The target is a type II toxin-antitoxin system HicA family toxin from Clostridia: MGEKLPVISGKDLVKFFLKNGCELKRVKGSHHVILSKFNNQIFVVPVHSNEKIDRGLLKAIIKQSGLDMDQFIDMIKV

The starting binder is a 115-residue nanobody: QVQLQESGGGLVQPGGSLRLSCAASGSSSRLYVVGWYRQPPGKQREWVATIFSNGRTNYADSVKGRFAISRDNAKNTVYLQMNDLKPEDTAVYYCNATFPKRDSWGQGTQVTVSS

The two are predicted to dock like this:
């Protein structure tokens, strides 16, 4: 088992992706629609104020973004 | 402080092959994610392929089966092997390396596929 998955809000997860070169395409309600630079696919991050994303949902979003979980953990530590 | 340098571009006939290199220098930071992008004449830059530090790869549909991305961590270099080249592959090819909280781009290398 690798490093533990961090606890992160949707707001901060969107910031992470944009800081790492992904593009925010649109916002539909709470759904922030992002174009991934890692696999060129669209994926969605739900943003509800400062609520933390459920662990299972976070794993799904990271997979959809095309990042490896190990890469995500290393990239966010900084 | 990390600098990326692409090389290996040139003029090639349809059906030919080229291997592009993207070498990183100037930093002790690891290359976490490296991607190749291309900008065809008069078009927007488009994603081509990505390789992760663990060797996993992703490809744009337009290049699957023809292009292969690889990495040599000891040399801090990523390669793009381009086979069965077509006129629509003509573009300036850029590499991009993602580091924690930022990314870096190379200057680009021209690939021209023409009769």
């Amino acid at each position: 088992m690798g490093e533990k998955l961090p606890v992160i809000s949707g707001k901060d997860l969107v910031k992470f992706f944009l800081k790492n070169g992904c593009e925010l395409k649109r916002v539909k309600g709470s759904h922030h629609v992002i174009l991934s630079k890692f696999n060129n696919q669209i994926f969605v991050v739900p943003v509800h104020s400062n609520e933390k994303i459920d662990r299972g949902l976070l794993k799904a979003i990271i997979k959809q973004s095309g990042l490896d979980m190990d890469q995500f953990i290393d990239m966010i530590k900084v | 402080q990390v600098q990326l340098q692409e090389s290996g571009g040139g003029l090639v006939q349809p059906g030919g092959s080229l291997r592009l290199s993207c070498a990183a220098s100037g930093s002790s930071s690891r290359l976490y994610v490296v991607g190749w992008y291309r900008q065809p004449p008069g078009k927007q830059r488009e994603w081509v392929a990505t390789i992760f530090s663990n060797g996993r790869t992703n490809y744009a549909d337009s290049v699957k089966g023809r292009f292969a991305i690889s990495r040599d961590n000891a040399k801090n270099t990523v390669y793009l092997q381009m086979n069965d080249l077509k006129p629509e592959d003509t573009a300036v090819y850029y590499c991009n390396a993602t580091f924690p909280k930022r990314d870096s781009w190379g200057q680009g290398t021209q690939v021209t596929v023409s009769s």

The site comprises the target's helical residues Lys19, Asn20, Asp70, Gln71, Asp74 and Met75, strand residue Asn40, and loop residues Gly21, Lys37 to Asn39, Gly66 to Asp68 and Val78. Numbering is sequential, without an antibody scheme. All structures and binding outcomes here are computed, not measured. Every substitution is in the binder, and each mutant is built on and compared with the best design so far, called the reference.

The first mutant combines Thr50His and Ser53Phe in CDR2 with Asn96Tyr in CDR3. The starting design has no reliable pose, so the original residues have no assignable contacts. The predicted effect is negative, and the complex remains too uncertain to show why.

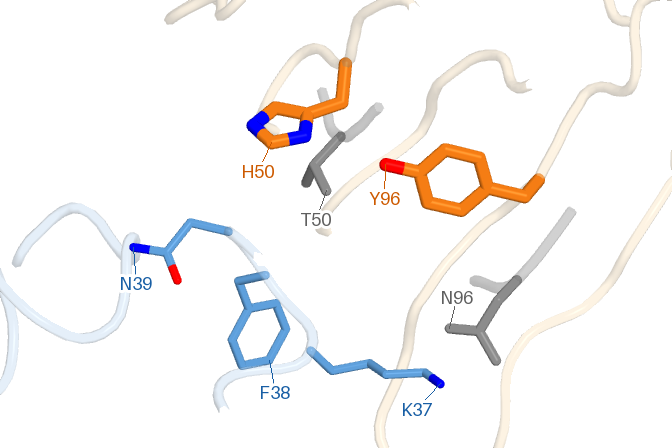
Thr50His and Asn96Tyr near target Lys37, Phe38 and Asn39, with old side chains gray, new ones orange and target residues blue. In every panel, a dashed line is a polar contact in that particular model; the text counts only contacts that most of the models share.

Tyr32Gly in CDR1 and Lys101Ile in CDR3 likewise replace residues with no known partners. The pair is predicted to be neutral and yields no credible docking geometry.

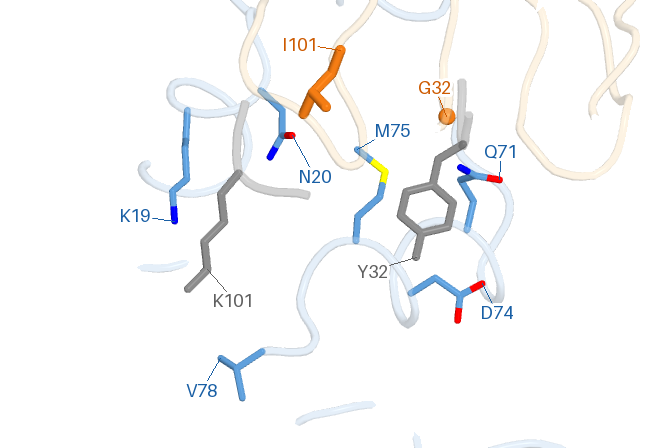
Tyr32Gly and Lys101Ile with target Lys19, Asn20, Gln71, Asp74, Met75 and Val78.

Phe52Leu and Arg56Lys in CDR2 accompany Lys101Gly in CDR3, again at positions without defined contacts. This mutant is predicted to bind far more tightly and becomes the reference. A pose emerges in which Leu52 rests against the target's Phe38, Leu67 and Gln71, while Lys56 touches Gly66 and forms a salt bridge with Asp68. Gly101 makes a main-chain hydrogen bond with target Lys19. Leucine may fit the largely nonpolar patch better, and glycine may ease the backbone's approach, but their contributions cannot be separated here.

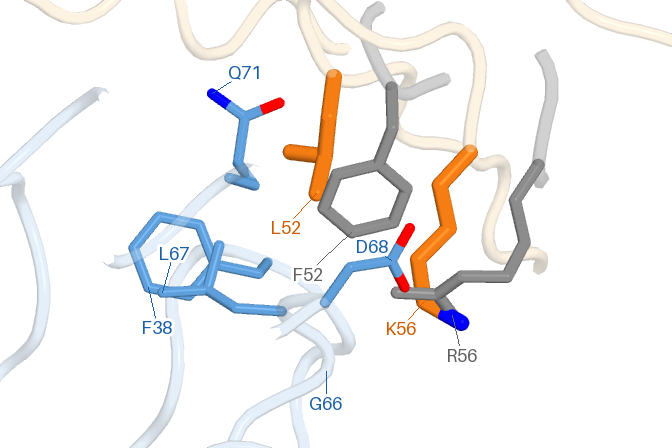
Phe52Leu and Arg56Lys with target Phe38, Gly66, Leu67, Asp68 and Gln71.

Asn54Arg replaces a CDR2 residue hydrogen-bonded to target Asp68 and Gln71, and Thr98Asp a CDR3 residue that grazes Asn20, Gly21 and Lys37. The calculation favors the pair, which is carried forward. Arg54 keeps the backbone hydrogen bond to Gln71, lies along Asp70 and forms a salt bridge with Asp74, while binder Ser53 also bonds to Gln71. Asp98 contacts Lys37 and hydrogen-bonds to the Gly21 backbone. Both new charges complement their surroundings, which plausibly explains the gain.

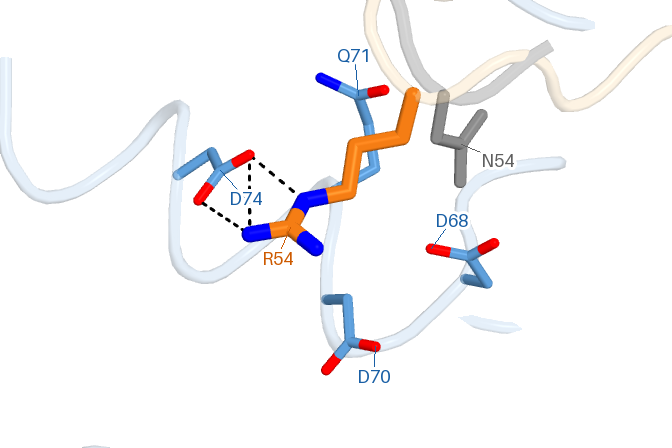
Asn54Arg with target Asp68, Asp70, Gln71 and Asp74.

Leu52Phe and Arg54Asn restore two starting residues, replacing the leucine against target Phe38, Leu67 and Gln71 and the arginine paired with Asp74. Predicted binding is far weaker, and no dependable pose remains. Since an earlier reference docked with Asn54, the bulk of Phe52 is the likelier cause, although this is not isolated.

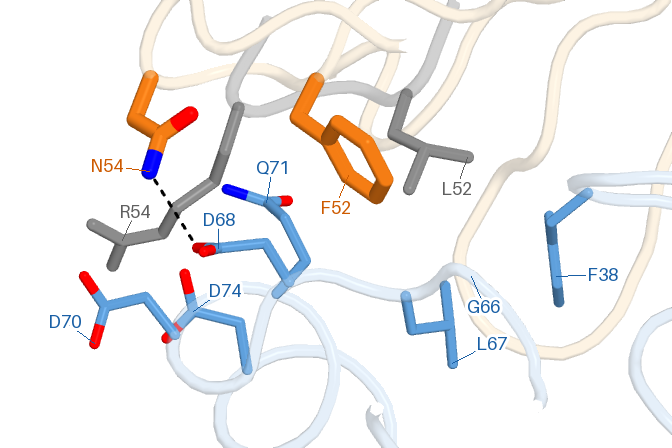
Leu52Phe and Arg54Asn with target Phe38, Gly66 to Asp68, Asp70, Gln71 and Asp74.

Val33Ser alters a CDR1 residue that leans on target Phe38. The substitution is predicted to be strongly deleterious. The binder can no longer be placed with confidence, suggesting that the aromatic ring needs a nonpolar partner that a small hydroxyl side chain cannot provide.

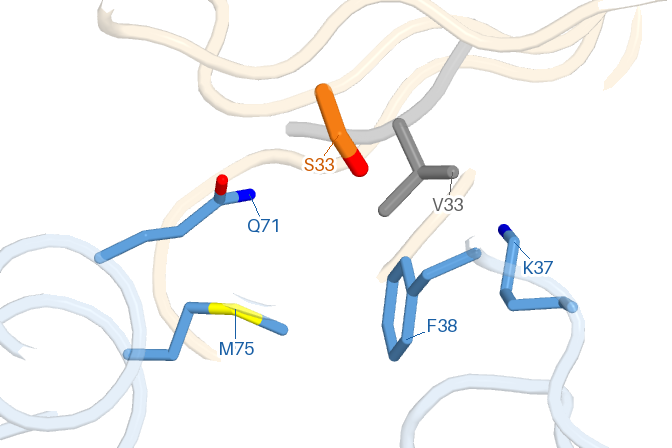
Val33Ser with target Lys37, Phe38, Gln71 and Met75.

Leu52Arg puts a long, charged side chain at the contact with target Phe38, Leu67 and Gln71. The mutant greatly underperforms in silico and lacks a trustworthy pose. Both crowding and the cost of burying a charge could contribute.

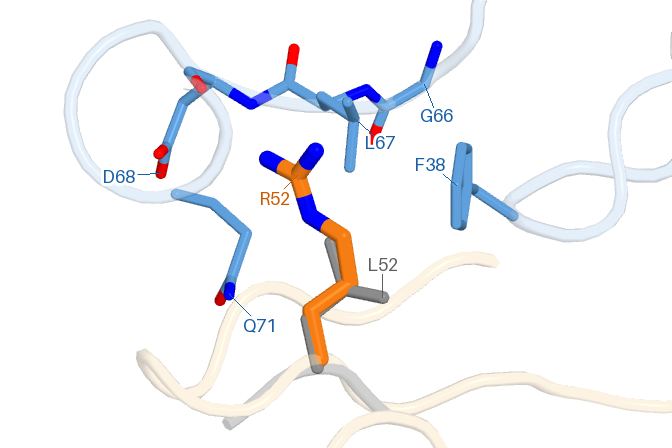
Leu52Arg, laid onto the earlier design's pose, with target Phe38, Gly66 to Asp68 and Gln71.

Arg30Gly, Tyr32Gly and Asn96Gln are combined next. In the reference, Arg30 brushes target Asp74, Tyr32 lies against Met75 and Val78, and Asn96 hydrogen-bonds to Lys37. The combination is disfavored by the calculation. Neither glycine maintains contact, and Gln96 only skims Lys37. Binder Asp98 gains a salt bridge with Lys37, but its bond to Gly21 and that of Ser53 to Gln71 disappear. Lost packing and hydrogen bonds may share responsibility.

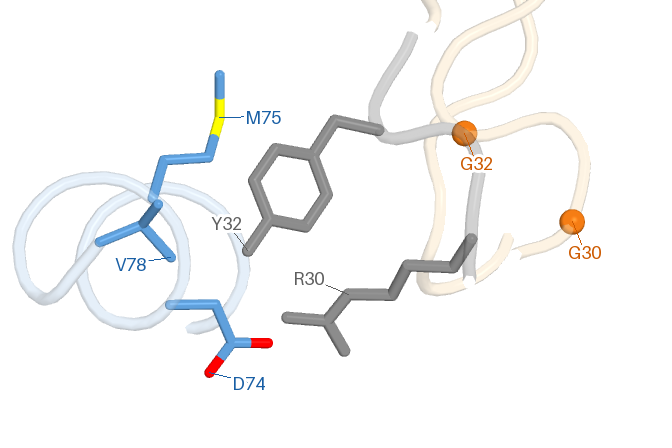
Tyr32Gly and Arg30Gly with target Asp74, Met75 and Val78.

Asp103Glu lengthens a CDR3 side chain that forms a salt bridge with target Lys37. It is predicted to be beneficial, and the mutant becomes the reference. The bridge persists, while binder Tyr32 loses contact with Val78. The extra methylene may allow better ion-pair geometry, though the contacts alone do not explain the gain.

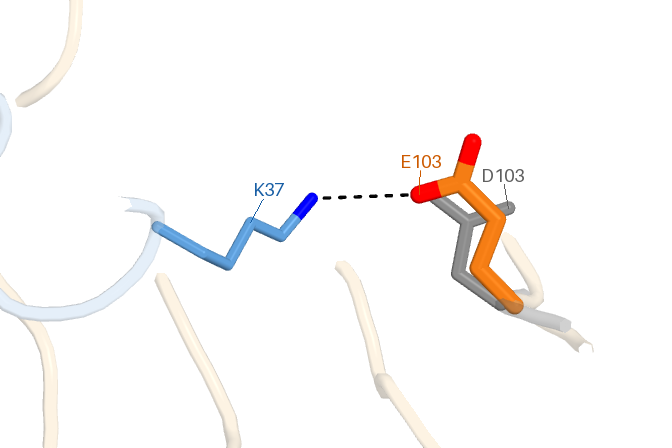
Asp103Glu with target Lys37.

Pro100Gly removes a CDR3 ring that sits against target Lys19 and Val78. Predicted binding is essentially unchanged, and the reference stands. Gly100 only grazes Lys19 and Asn20, and binder Asn58 loses its packing against Phe38, so these contacts appear dispensable.

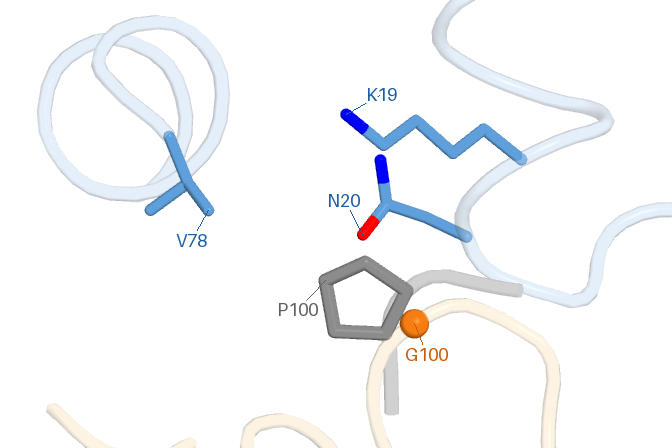
Pro100Gly with target Lys19, Asn20 and Val78.

Pro100Gly recurs with Tyr32Trp and Phe99Tyr, where Tyr32 touches target Met75 and Phe99 lightly meets Lys19. The calculation shows no clear preference. Trp32 spreads across Asp74, Met75 and Val78, whereas Tyr99 has no persistent contact and Gly100 retains little. Binder Lys56 gains a hydrogen bond to the Gly66 backbone, but Asn58 and Asp98 lose packing. These changes may cancel, or each may matter little.

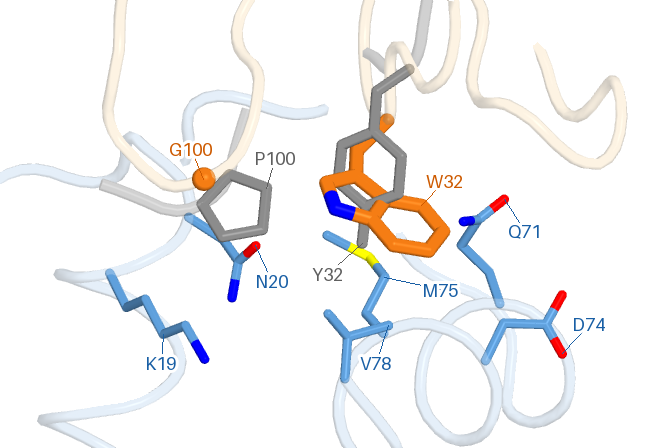
Tyr32Trp and Pro100Gly with target Lys19, Asn20, Gln71, Asp74, Met75 and Val78.

Arg54Glu reverses the charge of the residue that spans target Asp70, Gln71 and Asp74. The predicted effect is strongly negative. Glu54 still touches Gln71 but brings its carboxylate close to Asp74, probably replacing attraction with repulsion. The hydrogen bonds from binder Ser53 to Gln71 and from Gly101 to Lys19 are also lost.

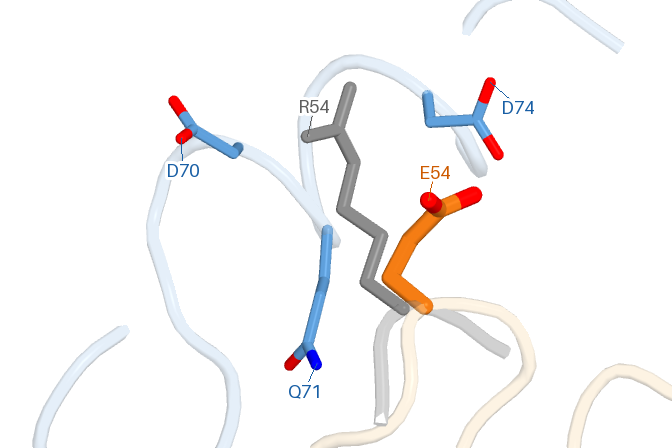
Arg54Glu with target Asp70, Gln71 and Asp74.

Phe99Tyr alone adds a hydroxyl to a ring in marginal contact with target Lys19. It is predicted to be neutral. The contact stays marginal, consistent with a peripheral position, and a new salt bridge between binder Asp98 and Lys37 brings no evident benefit.

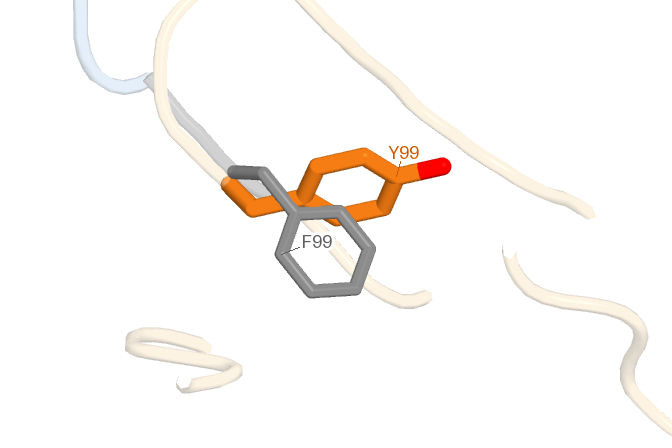
Phe99Tyr, with no target residue close enough to be drawn.

Leu52Ile moves the branch point of the side chain nestled among target Phe38, Leu67 and Gln71. The mutant is predicted to bind more weakly. Ile52 retains Phe38 and Leu67 but loses Gln71, and binder Ser53 and Arg54 both lose their hydrogen bonds to that glutamine. Branching nearer the backbone may displace CDR2, implying that shape matters as well as hydrophobicity.

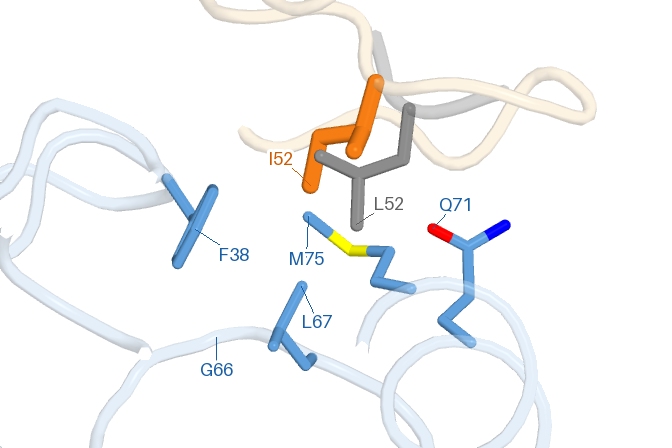
Leu52Ile with target Phe38, Gly66, Leu67, Gln71 and Met75.

Leu31Ile makes the same exchange at a CDR1 position with no lasting target contact. In silico it performs about as well as the reference. Ile31 also stays clear of the target, which probably explains the tolerance.

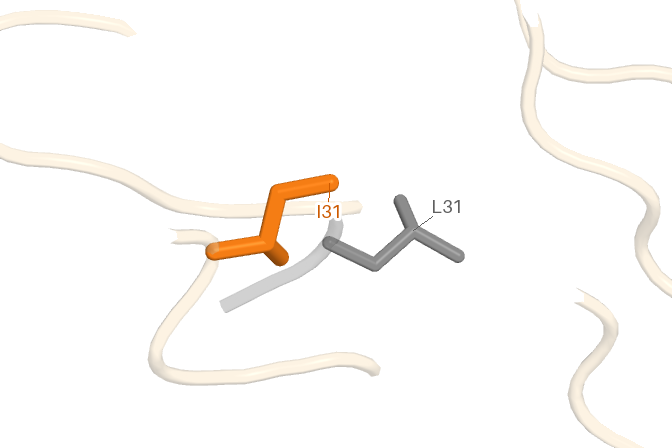
Leu31Ile, with no target residue near enough to be shown.

Asn96Ser shortens the side chain that hydrogen-bonds to target Lys37. The calculation strongly disfavors it. Ser96 makes only glancing contact with the lysine, and no other contacts change. Because the longer glutamine also failed to make this bond, asparagine seems to offer the appropriate reach.

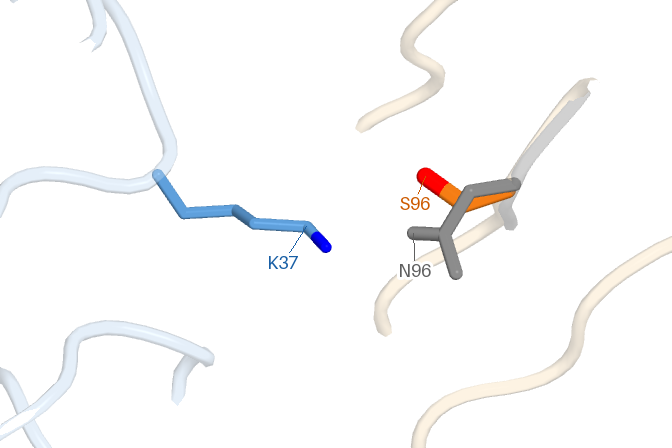
Asn96Ser with target Lys37.

Ser28Val, Leu31Ile and Tyr32Trp alter CDR1 together. Of the original residues, only Tyr32 consistently touches the target, at Met75. The predicted effect is negligible. Val28 and Ile31 remain outside the interface, while Trp32 again covers Asp74, Met75 and Val78, and binder Thr50 and Lys56 gain hydrogen bonds to the target backbone. More contact at this edge apparently need not improve predicted affinity.

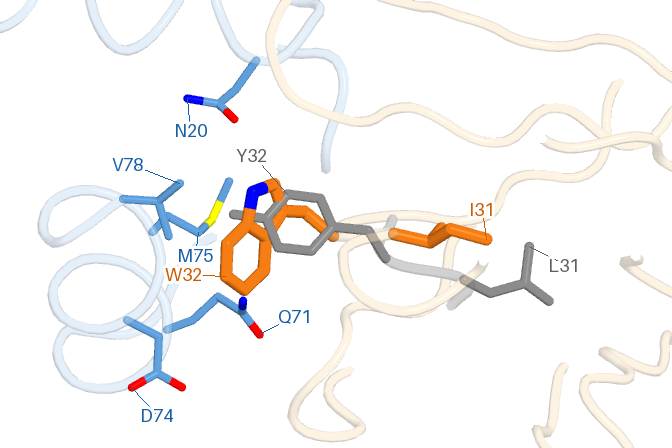
Tyr32Trp and Leu31Ile with target Asn20, Gln71, Asp74, Met75 and Val78.

Leu52Asn places a polar amide of roughly leucine's shape at the contact with target Phe38, Leu67 and Gln71. The mutant is predicted to bind much more weakly and has no well-defined pose. Shape alone therefore seems insufficient without a nonpolar surface.

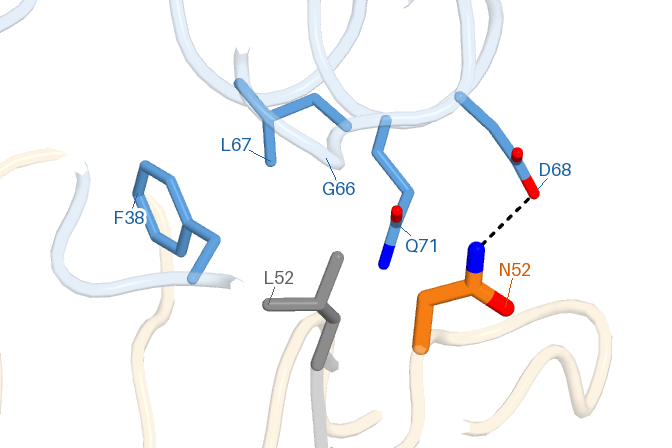
Leu52Asn with target Phe38, Gly66 to Asp68 and Gln71.

The best design overall carries Phe52Leu, Asn54Arg, Arg56Lys, Thr98Asp, Lys101Gly and Asp103Glu. It far outperforms the starting nanobody in silico, with a moderately confident predicted interface. Its sequence is: QVQLQESGGGLVQPGGSLRLSCAASGSSSRLYVVGWYRQPPGKQREWVATILSRGKTNYADSVKGRFAISRDNAKNTVYLQMNDLKPEDTAVYYCNADFPGRESWGQGTQVTVSS

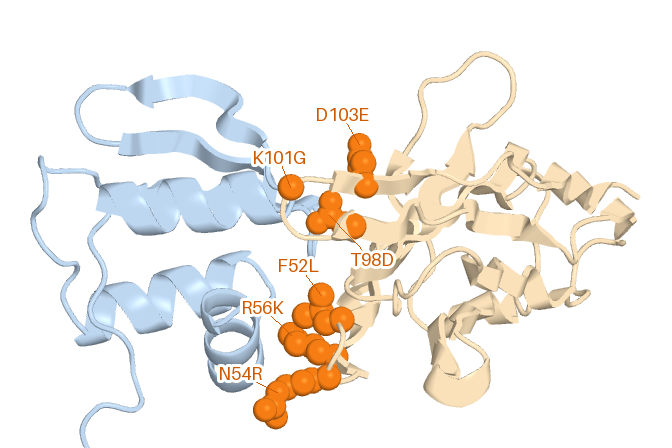
The final complex, with the target pale blue, the binder pale orange and side chains that differ from the start as orange spheres.

The predictions favor a binder that meets the target's Phe38 and Leu67 with closely fitted aliphatic side chains: valine at 33 and, specifically, leucine at 52. They favor arginine at 54 against the acidic helix bearing Asp70 and Asp74, with Ser53 and the Arg54 backbone bonding to Gln71. Around target Lys37 they favor a hydrogen bond from Asn96 and a salt bridge from Glu103. Lys56, Asp98 and Gly101 also belong to the modelled interface, although none is tested alone, as do the unvaried Trp47 and Asn58 along the target's Phe38 to Asn40 stretch. Binder positions 28, 31, 99 and 100 tolerate the substitutions tried, and tryptophan at 32 shows no advantage over tyrosine. The calculations argue against serine at 33, polar, charged, beta-branched or probably aromatic residues at 52, a negative charge at 54, and a side chain at 96 that cannot hydrogen-bond to Lys37.